Interviewer: What surface does this antibody Fv cover on its target, the Xanthomonadaceae UPF0125 protein CO611_07450?

Designer: A patch of strands and neighbouring loops, with both hydrophobic and charged side chains. The structures are models, and every effect on binding is an estimate untested by experiment.

Interviewer: The target sequence is: MKIEMLAVWPERVQSQTLTLADGATVADALAASTLARDFPLAGMAIFGKRVTETTVLHEGDRLELLRALLADPKQSRRKRAEAAQAEKTAKNKDRR

The starting antibody is: VH: QVQLVQSGAEVKKPGSSVKVSCKASGYDFLSYSISWVRQAPGQGLEYLGYIIPLAGLPNYNDKFKGRVTITADKSTSTAYMELSSLRSEDTAVYYCARLNDEELDDGTDVWGQGTMVTVSS VL: DVVMTQSPLSLPVTLGQPASISCRSSQSLPKSYANNRFYWFQQRPGQSPRRLIYKASNRSSGVPDRFSGSGSGTDFTLKISRVEAEDVGVYYCMQEVGNTATFGQGTKLEIK

Structure prediction before any mutation:
């Protein structure tokens, strides 16, 4: 099967077409590719949805290599605070 | 609160272009895809394509290849869909949507309110 | 090209009775992939669509438990155990294949 791998840098896109065995995973694609070696990989997506190394690939899939977001530090603190608050709320609900 | 707010209705002539905006708020715009879907009057839903704003590279339904352009402006948290060479059959409501997998995120899909585009001579 | 075929296209139902909508994909895909890329949407009159079911069988947050999805491979089913007045609308299946998606034609559910 053929898939496309994309490495998206701030000012350029690198792409590589991979030919893989049917039933190959994201891990197999990473191992077959040279794009991921120098890419500061923080995650991966197919169809804009996050995937993992165990995700099975199919003909025509476009595997997008994601680097770490250059997020505003203030926004990153909000996300961590919101996660912590959600966890506290879940624990308080369980104590009822 | 996660919201997608679209630009207002448009009336266009055949052969022209339309550009619909979709402003996102309440989440990390760069981390999630924005999909575009249309619905002709009295008809079903039709997928146009998506973009991950961080990646900056869209994907298109082959049916619209060459006529549709999907972009993102990171500074304003706004996605755009442009459809060129308009025809009367392009008359539809155009939606943007954030369609997450719930096992990786908070789980709710979010849709814009829709933008009516009318193509008439 | 993938074609998603829904049946029936028009579904009049008596309040409180069950309803069932079928969707068939024209493309044979590995079962795990097909199921993990299959969705049901609801569109009430005059509203934007909303997702009911993701990954073939999981209810989205806030969707009543009278909605259930089942099936695998090429054949999928949405069931409503007891139809309520608020369930009036059009139901769409959708499957993501590669980097695109295809909707079914829609099933219009009406109270008779």
């Amino acid at each position: 099967m053929k898939i496309e791998m994309l490495a998206v840098w701030p000012e350029r896109v690198q792409s590589q077409t991979l030919t893989l065995a049917d039933g190959a995973t994201v891990a197999d694609a990473l191992a077959a590719s040279t794009l991921a070696r120098d890419f500061p990989l923080a995650g991966m997506a197919i169809f804009g949805k996050r995937v993992t190394e165990t995700t099975v690939l199919h003909e025509g899939d476009r595997l997008e290599l994601l680097r770490a977001l250059l997020a505003d530090p203030k926004q990153s603190r909000r996300k961590r605070a919101e996660a912590a608050q959600a966890e506290k709320t879940a624990k308080n609900k369980d104590r009822r | 609160q996660v919201q997608l707010v679209q630009s207002g209705a448009e009336v266009k002539k055949p052969g022209s272009s339309v550009k619909v905006s979709c402003k996102a708020s309440g989440y990390d715009f760069l981390s999630y895809s924005i999909s575009w879907v249309r619905q002709a009057p009295g008809q079903g839903l039709e997928y146009l394509g998506y973009i991950i704003p961080l990646a900056g590279l869209p994907n298109y339904n082959d049916k619209f290849k060459g006529r549709v352009t999907i972009t993102a402006d990171k500074s304003t948290s706004t996605a755009y869909m442009e459809l060129s060479s308009l025809r009367s059959e392009d008359t539809a409501v155009y939606y943007c949507a954030r369609l997450n997998d719930e096992e990786l995120d908070d789980g709710t899909d979010v849709w814009g309110q829709g933008t009516m585009v009318t193509v008439s001579s | 090209d993938v074609v998603m075929t829904q049946s029936p296209l028009s579904l009049p139902v008596t309040l409180g009775q069950p309803a069932s909508i079928s969707c068939r994909s024209s493309q044979s895909l590995p079962k795990s992939y097909a199921n993990n890329r299959f969705y049901w949407f609801q569109q009430r009159p005059g509203q934007s669509p909303r997702r009911l079911i993701y990954k073939a069988s999981n209810r989205s947050s806030g969707v009543p438990d009278r909605f259930s999805g089942s099936g695998s491979g090429t054949d999928f089913t949405l069931k409503i155990s007891r139809v309520e007045a608020e369930d009036v609308g059009v139901y769409y299946c959708m499957q993501e294949v590669g980097n695109t998606a295809t909707f079914g034609q829609g099933t219009k559910l009406e109270i008779k």

Numbering runs sequentially along each chain. Antibody residues are marked heavy or light, and the rest are the target's.

The first round takes heavy A to M at position 55 and N to E at 100, with light Y to H at 33 and G to K at 98. Is this a poorer binder?

Designer: No, it is predicted to be better, and becomes the baseline, the design we build on. The starting antibody has no reliable placement. Now heavy M55 rests against target V8, E64 and L66, a largely hydrophobic spot suited to its flexible side chain. Heavy E100 meets K49, light H33 meets H58, and light K98 has no steady partner. No single replacement can take the credit.

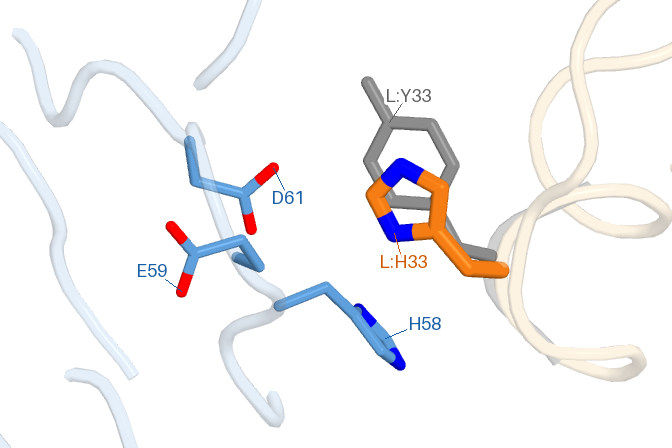
Light Y to H at position 33 near target H58, E59 and D61, with the old side chain gray, the new orange and the target's residues blue. Here and below, any dashes link polar atoms that lie close in one sampled model; some don't hold up in repeat predictions, and the text doesn't count them.

Interviewer: Suppose the baseline acquires heavy L to D at position 54 and light E to F at 96. Which way does binding move?

Designer: Sharply downward, the prediction says, with no dependable pose. In the baseline, heavy L54 lies against L69, while light E96 touches F47 and forms a salt bridge with K49. Putting charge beside a leucine may hurt, as may the bulky new ring.

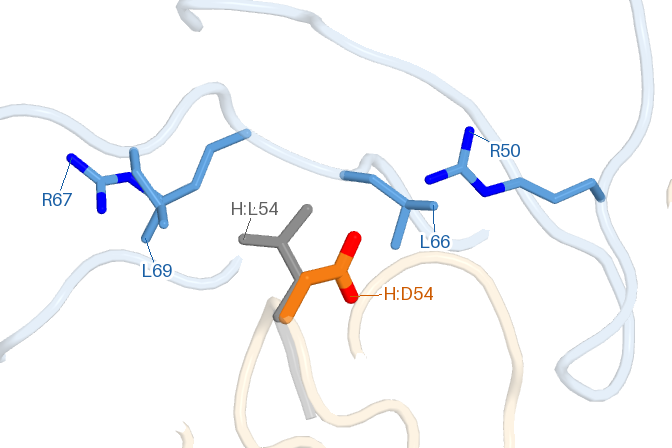
Heavy L to D at position 54, with target L66, R67 and L69.

Interviewer: Evaluate heavy L to G at position 99 with light E to L at 96: better, worse or equivalent?

Designer: Equivalent as modelled, so the baseline stays. Heavy G99 grazes G48 where leucine grazes K49. Light L96 keeps F47 but loses the K49 salt bridge. The pose shifts and heavy E100 bridges to K49 instead, which may compensate.

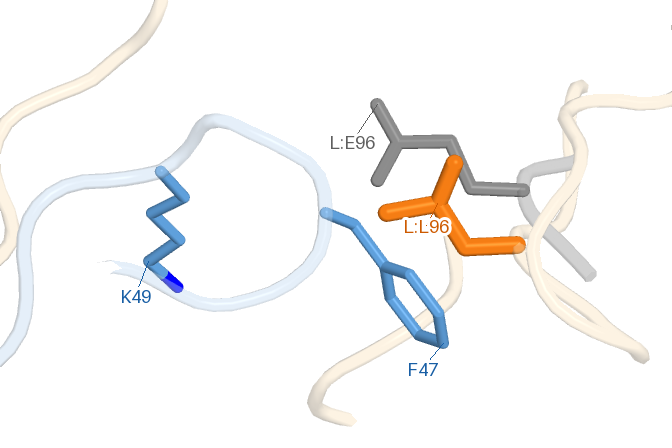
Light E to L at position 96, with target F47 and K49.

Interviewer: Take heavy S to D at position 31, with light S to N at 32, H to N at 33 and T to P at 100. Does binding weaken or strengthen?

Designer: Predicted binding weakens. The pose moves and all four positions disengage, costing heavy S31's backbone hydrogen bond to R50, light H33's packing with H58, and faint contacts with H58 and F47. New hydrogen bonds elsewhere apparently don't repay that.

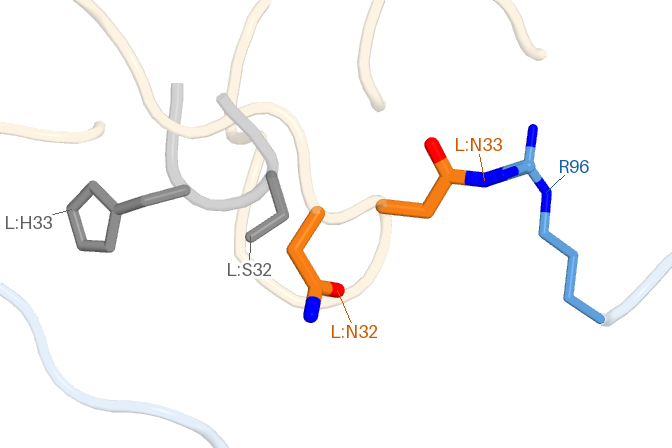
Light S to N at position 32 and H to N at 33, with target R96.

Interviewer: Is the binder poorer with heavy L to V at position 54 and M to V at 55, plus light S to A at 60 and N to S at 99?

Designer: Yes, far poorer by prediction, with no convincing placement. Valine may be too short to span V8, E64 and L66 as heavy M55 does, though this round can't isolate that.

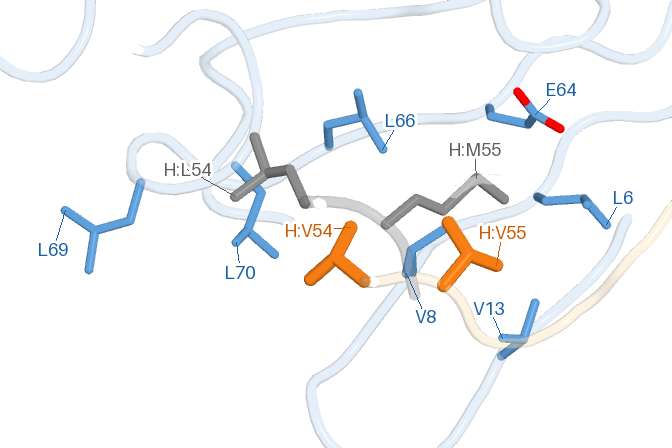
Heavy L to V at position 54 and M to V at 55, with target V8, E64, L66 and L69.

Interviewer: Where would binding go with heavy E to L at position 100, plus light Y to W at 39, N to Y at 99 and T to L at 100?

Designer: Steeply down, the model suggests, and the pose becomes uncertain. An acid beside K49 disappears, and three light residues that skim K49, F47 or R62 all grow, possibly crowding the interface.

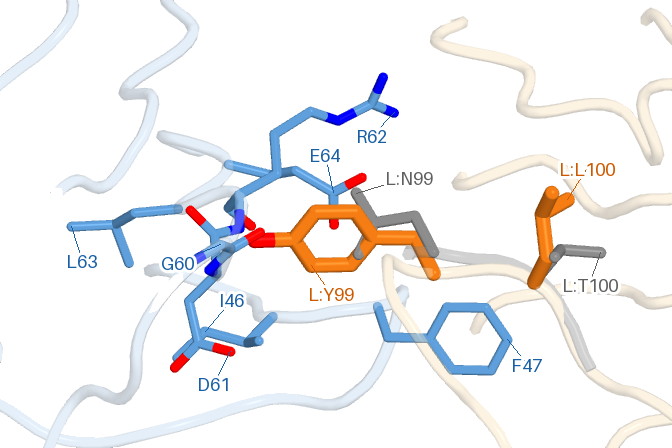
Light N to Y at position 99 and T to L at 100, with target F47 and R62.

Interviewer: How do you rate heavy I to L at position 52 with light A to S at 101?

Designer: Equivalent in predicted binding, and not kept. Heavy L52 holds L66 but leaves G48, and light S101 loses a faint touch on F47. In the shifted pose, heavy Y50 hydrogen bonds to R62 instead of E64, so gains may balance losses.

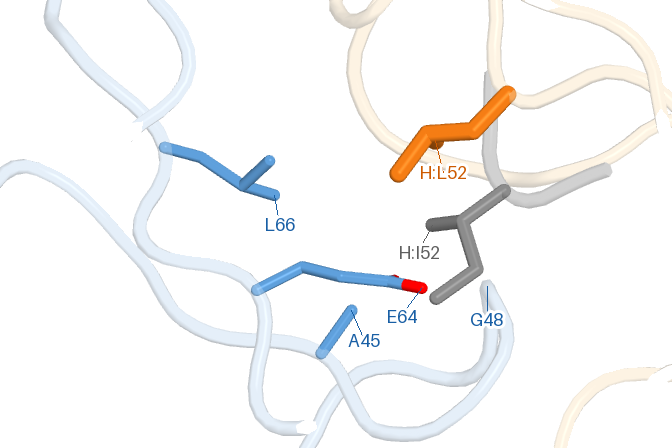
Heavy I to L at position 52, with target G48, E64 and L66.

Interviewer: Do heavy Y to I at position 32 and S to F at 33 weaken or strengthen binding?

Designer: They greatly weaken computed binding, leaving no trustworthy pose. Heavy Y32 only brushes R50, but heavy S33 sits against G48 and hydrogen bonds to its backbone. Phenylalanine lacks the hydroxyl and probably doesn't fit.

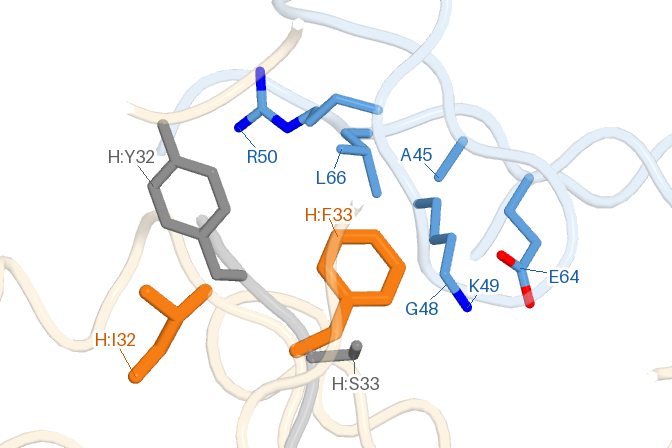
Heavy Y to I at position 32 and S to F at 33, with target G48 and R50.

Interviewer: Consider heavy Y to N at position 32, Y to F at 50 and N to S at 59, with light A to T at 101. A poorer binder?

Designer: Yes, predicted to be much poorer, without a settled pose. Heavy Y50 lies on F47, G48 and E64 and hydrogen bonds to E64, while heavy N59 bonds to R62. Removing the hydroxyl and shortening the asparagine could undo that network.

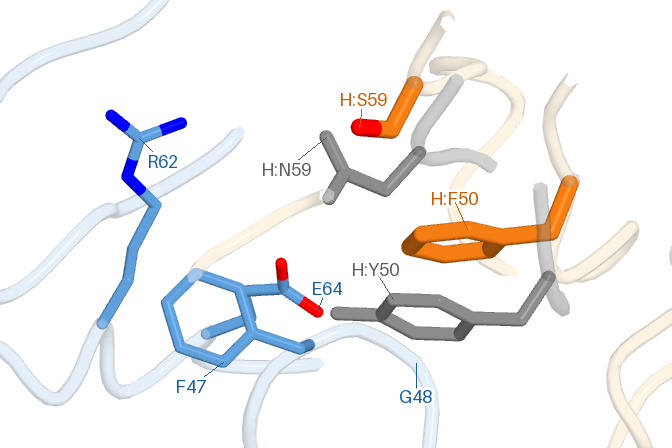
Heavy Y to F at position 50 and N to S at 59, with target F47, G48, R62 and E64.

Interviewer: If the baseline takes heavy L to V at position 54 and light N to R at 36, where does binding go?

Designer: Upward, by prediction, and both are kept. Heavy V54 touches L66 and R67 as well as leucine's partner L69. Light R36 forms a salt bridge with D61, where the shorter, neutral asparagine has no steady contact. Either could explain the gain.

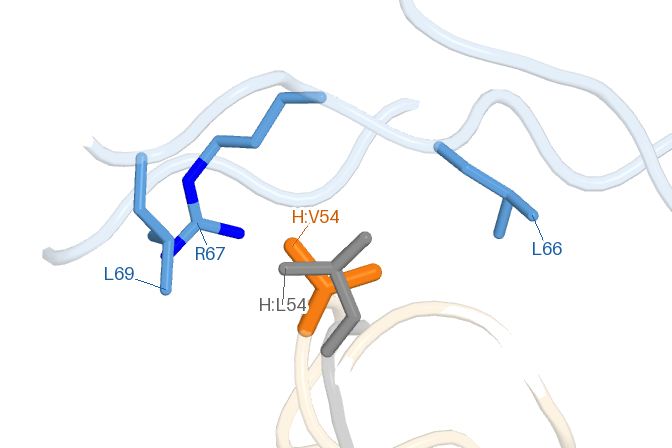
Heavy L to V at position 54, with target L66, R67 and L69.

Interviewer: Evaluate heavy N to D at position 59, alone.

Designer: A better binder as modelled, and the new baseline. The hydrogen bond to R62 becomes a salt bridge. Aspartate has nearly asparagine's shape, so the benefit probably comes from setting a negative charge against the arginine.

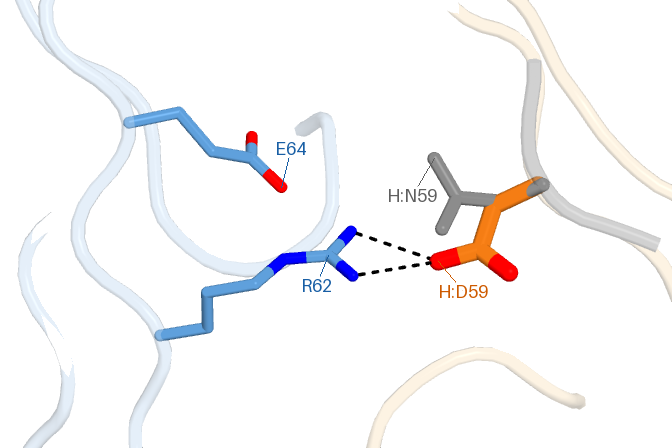
Heavy N to D at position 59, with target R62 and E64.

Interviewer: Does heavy E to D at position 100, with light H to R at 33, weaken or strengthen binding?

Designer: It is expected to weaken it. Heavy E100 lies along K49 and R50 and hydrogen bonds to the R50 backbone, whereas aspartate only grazes that loop. Light R33 still meets H58. The acid's charge is unchanged, so its reach may matter.

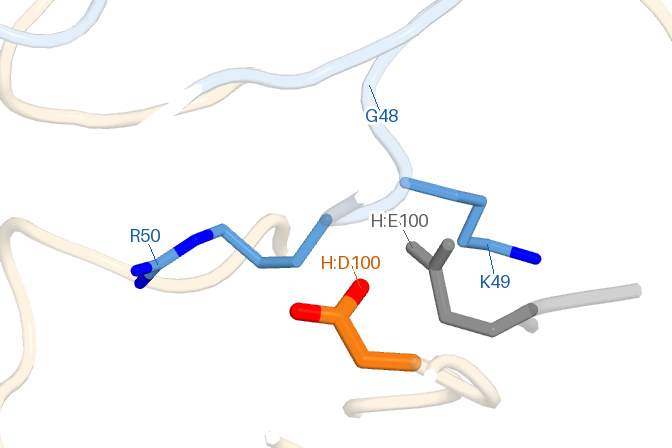
Heavy E to D at position 100, with target G48, K49 and R50.

Interviewer: Is the variant with light N to S at position 99 and A to M at 101 a poorer binder?

Designer: No, it is computed as equivalent, and the baseline stands. Light S99 keeps the F47 contact, and light M101 just reaches K49 where alanine has no steady partner.

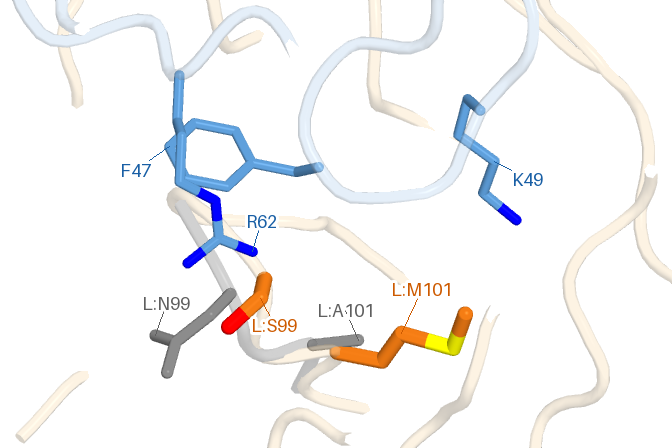
Light N to S at position 99 and A to M at 101, with target F47, K49 and R62.

Interviewer: Imagine heavy E to G at position 102 with light S to Y at 32. Which direction?

Designer: Probably nowhere; predicted binding stays flat, and the pair isn't adopted. Glycine gives up marginal contacts with R50, V51 and T55, while heavy E103 gains a hydrogen bond to T55. Light Y32 trades serine's hydrogen bond with H58 for packing.

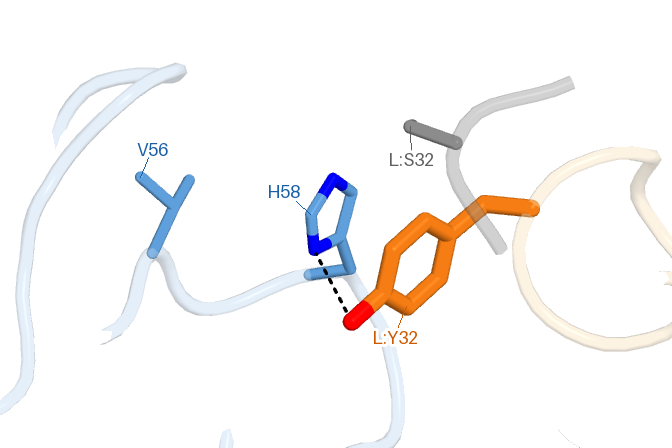
Light S to Y at position 32, with target V56 and H58.

Interviewer: Heavy L to Q at position 99 with light R to L at 36: better, worse or equivalent?

Designer: Far worse in the model. Heavy Q99 turns a faint K49 contact into a hydrogen bond, but heavy E100 loses K49 and R50. Light L36 loses arginine's bonds to H58 and D61, although light R37 picks up D61. Either disruption could be responsible.

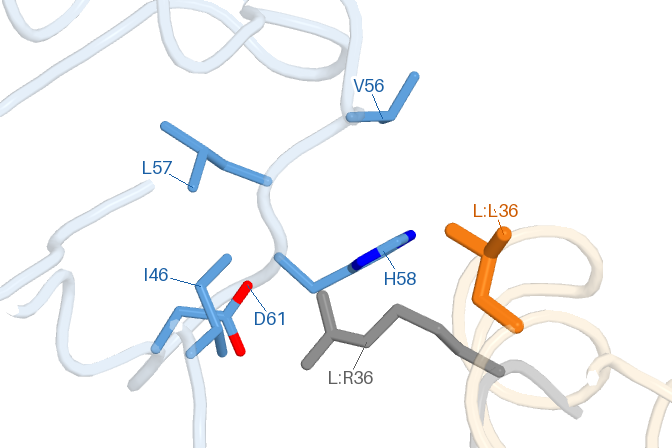
Light R to L at position 36, with target H58 and D61.

Interviewer: Does pairing heavy E to G at position 102 with light A to M at 101 weaken or strengthen binding?

Designer: It strengthens predicted binding, and both join the baseline. Heavy G102 again sheds weak contacts, heavy E103 engages V51 and T55, and light M101 brushes K49. Glycine may let the loop settle, but each replacement also appears in a flat round, and the contacts don't clearly explain the difference.

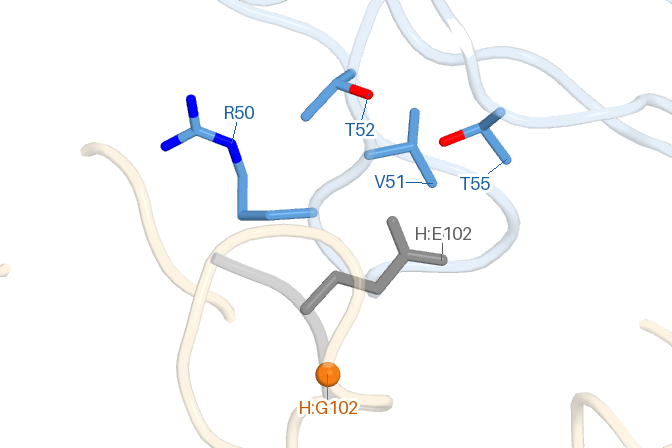
Heavy E to G at position 102, with target R50, V51, T52 and T55.

Interviewer: Do heavy G to D at position 107 and light N to S at 99 make a poorer binder?

Designer: No, a better one by prediction, so both carry forward. Heavy position 107 has no steady target contact either way, and light position 99 stays on F47. Heavy L57 gains V13 while other contacts go, leaving the cause unclear.

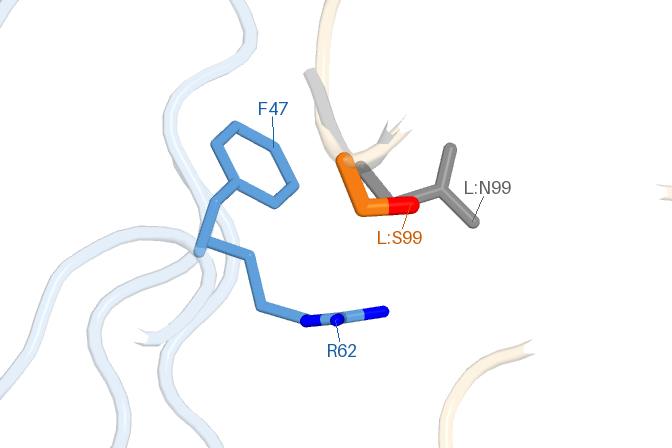
Light N to S at position 99, with target F47 and R62.

Interviewer: Suppose we take heavy M to A at position 55 and D to N at 59, with light R to D at 36 and S to N at 99. Where does binding move?

Designer: Far downward, as computed. Heavy A55 only skims V8 and L66, where methionine covers those plus L6 and E64. Heavy N59 loses the R62 salt bridge. Light D36 keeps H58 but cannot pair with the like-charged D61, and light N99 loosens on F47. These losses probably add up.

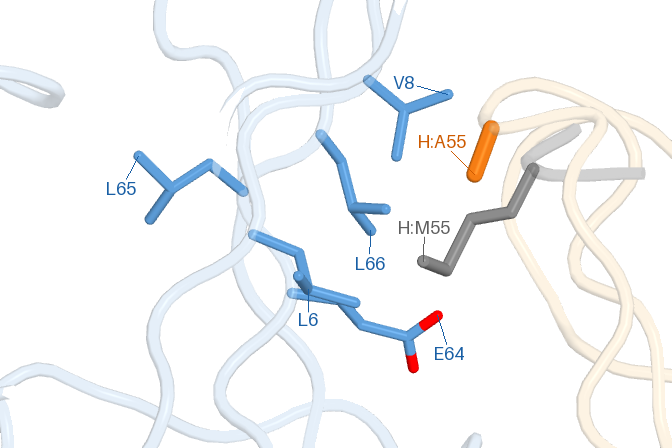
Heavy M to A at position 55, with target L6, V8, E64 and L66.

Interviewer: Which design comes out best overall?

Designer: The baseline from round seventeen, predicted to bind far better than the start, with a confidently modelled interface. It carries heavy V54, M55, D59, E100, G102 and D107, and light H33, R36, K98, S99 and M101.

Its sequence is: VH: QVQLVQSGAEVKKPGSSVKVSCKASGYDFLSYSISWVRQAPGQGLEYLGYIIPVMGLPDYNDKFKGRVTITADKSTSTAYMELSSLRSEDTAVYYCARLEDGELDDDTDVWGQGTMVTVSS VL: DVVMTQSPLSLPVTLGQPASISCRSSQSLPKSHANRRFYWFQQRPGQSPRRLIYKASNRSSGVPDRFSGSGSGTDFTLKISRVEAEDVGVYYCMQEVKSTMTFGQGTKLEIK

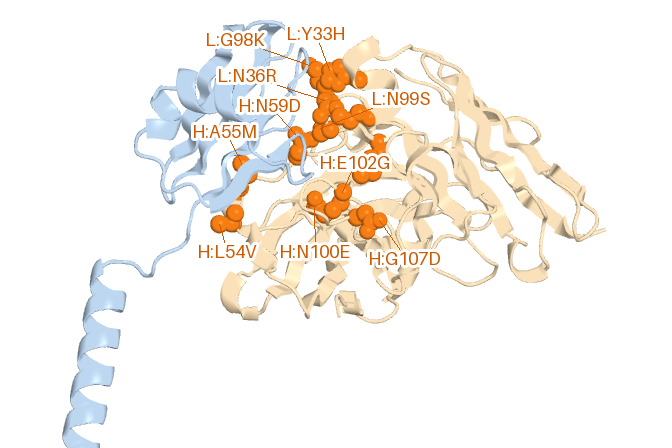
The whole final complex, target pale blue and binder pale orange, with side chains that differ from the start as orange spheres.

Interviewer: So what does this target want from a binder?

Designer: The predictions favor hydrophobic side chains at heavy 52, 54, 55 and 57 over target L6, V8, V13, L66 and L69, with a long one at heavy 55. They favor complementary charges: heavy D59 against R62, the only gain shown in isolation, light R36 and R37 against D61, and an acid near K49. Around target G48 and R50, they favor hydrogen bonds from small heavy S33, heavy Y50's hydroxyl and long heavy E100. Light H33 covers H58, while light K98 and S99 cover F47.

Though the evidence comes from combined replacements, the predictions argue against an acid at heavy 54, shortening heavy 55 or 100, removing the arginine at light 36, and adding bulky rings at heavy 33 or light 96 and 99.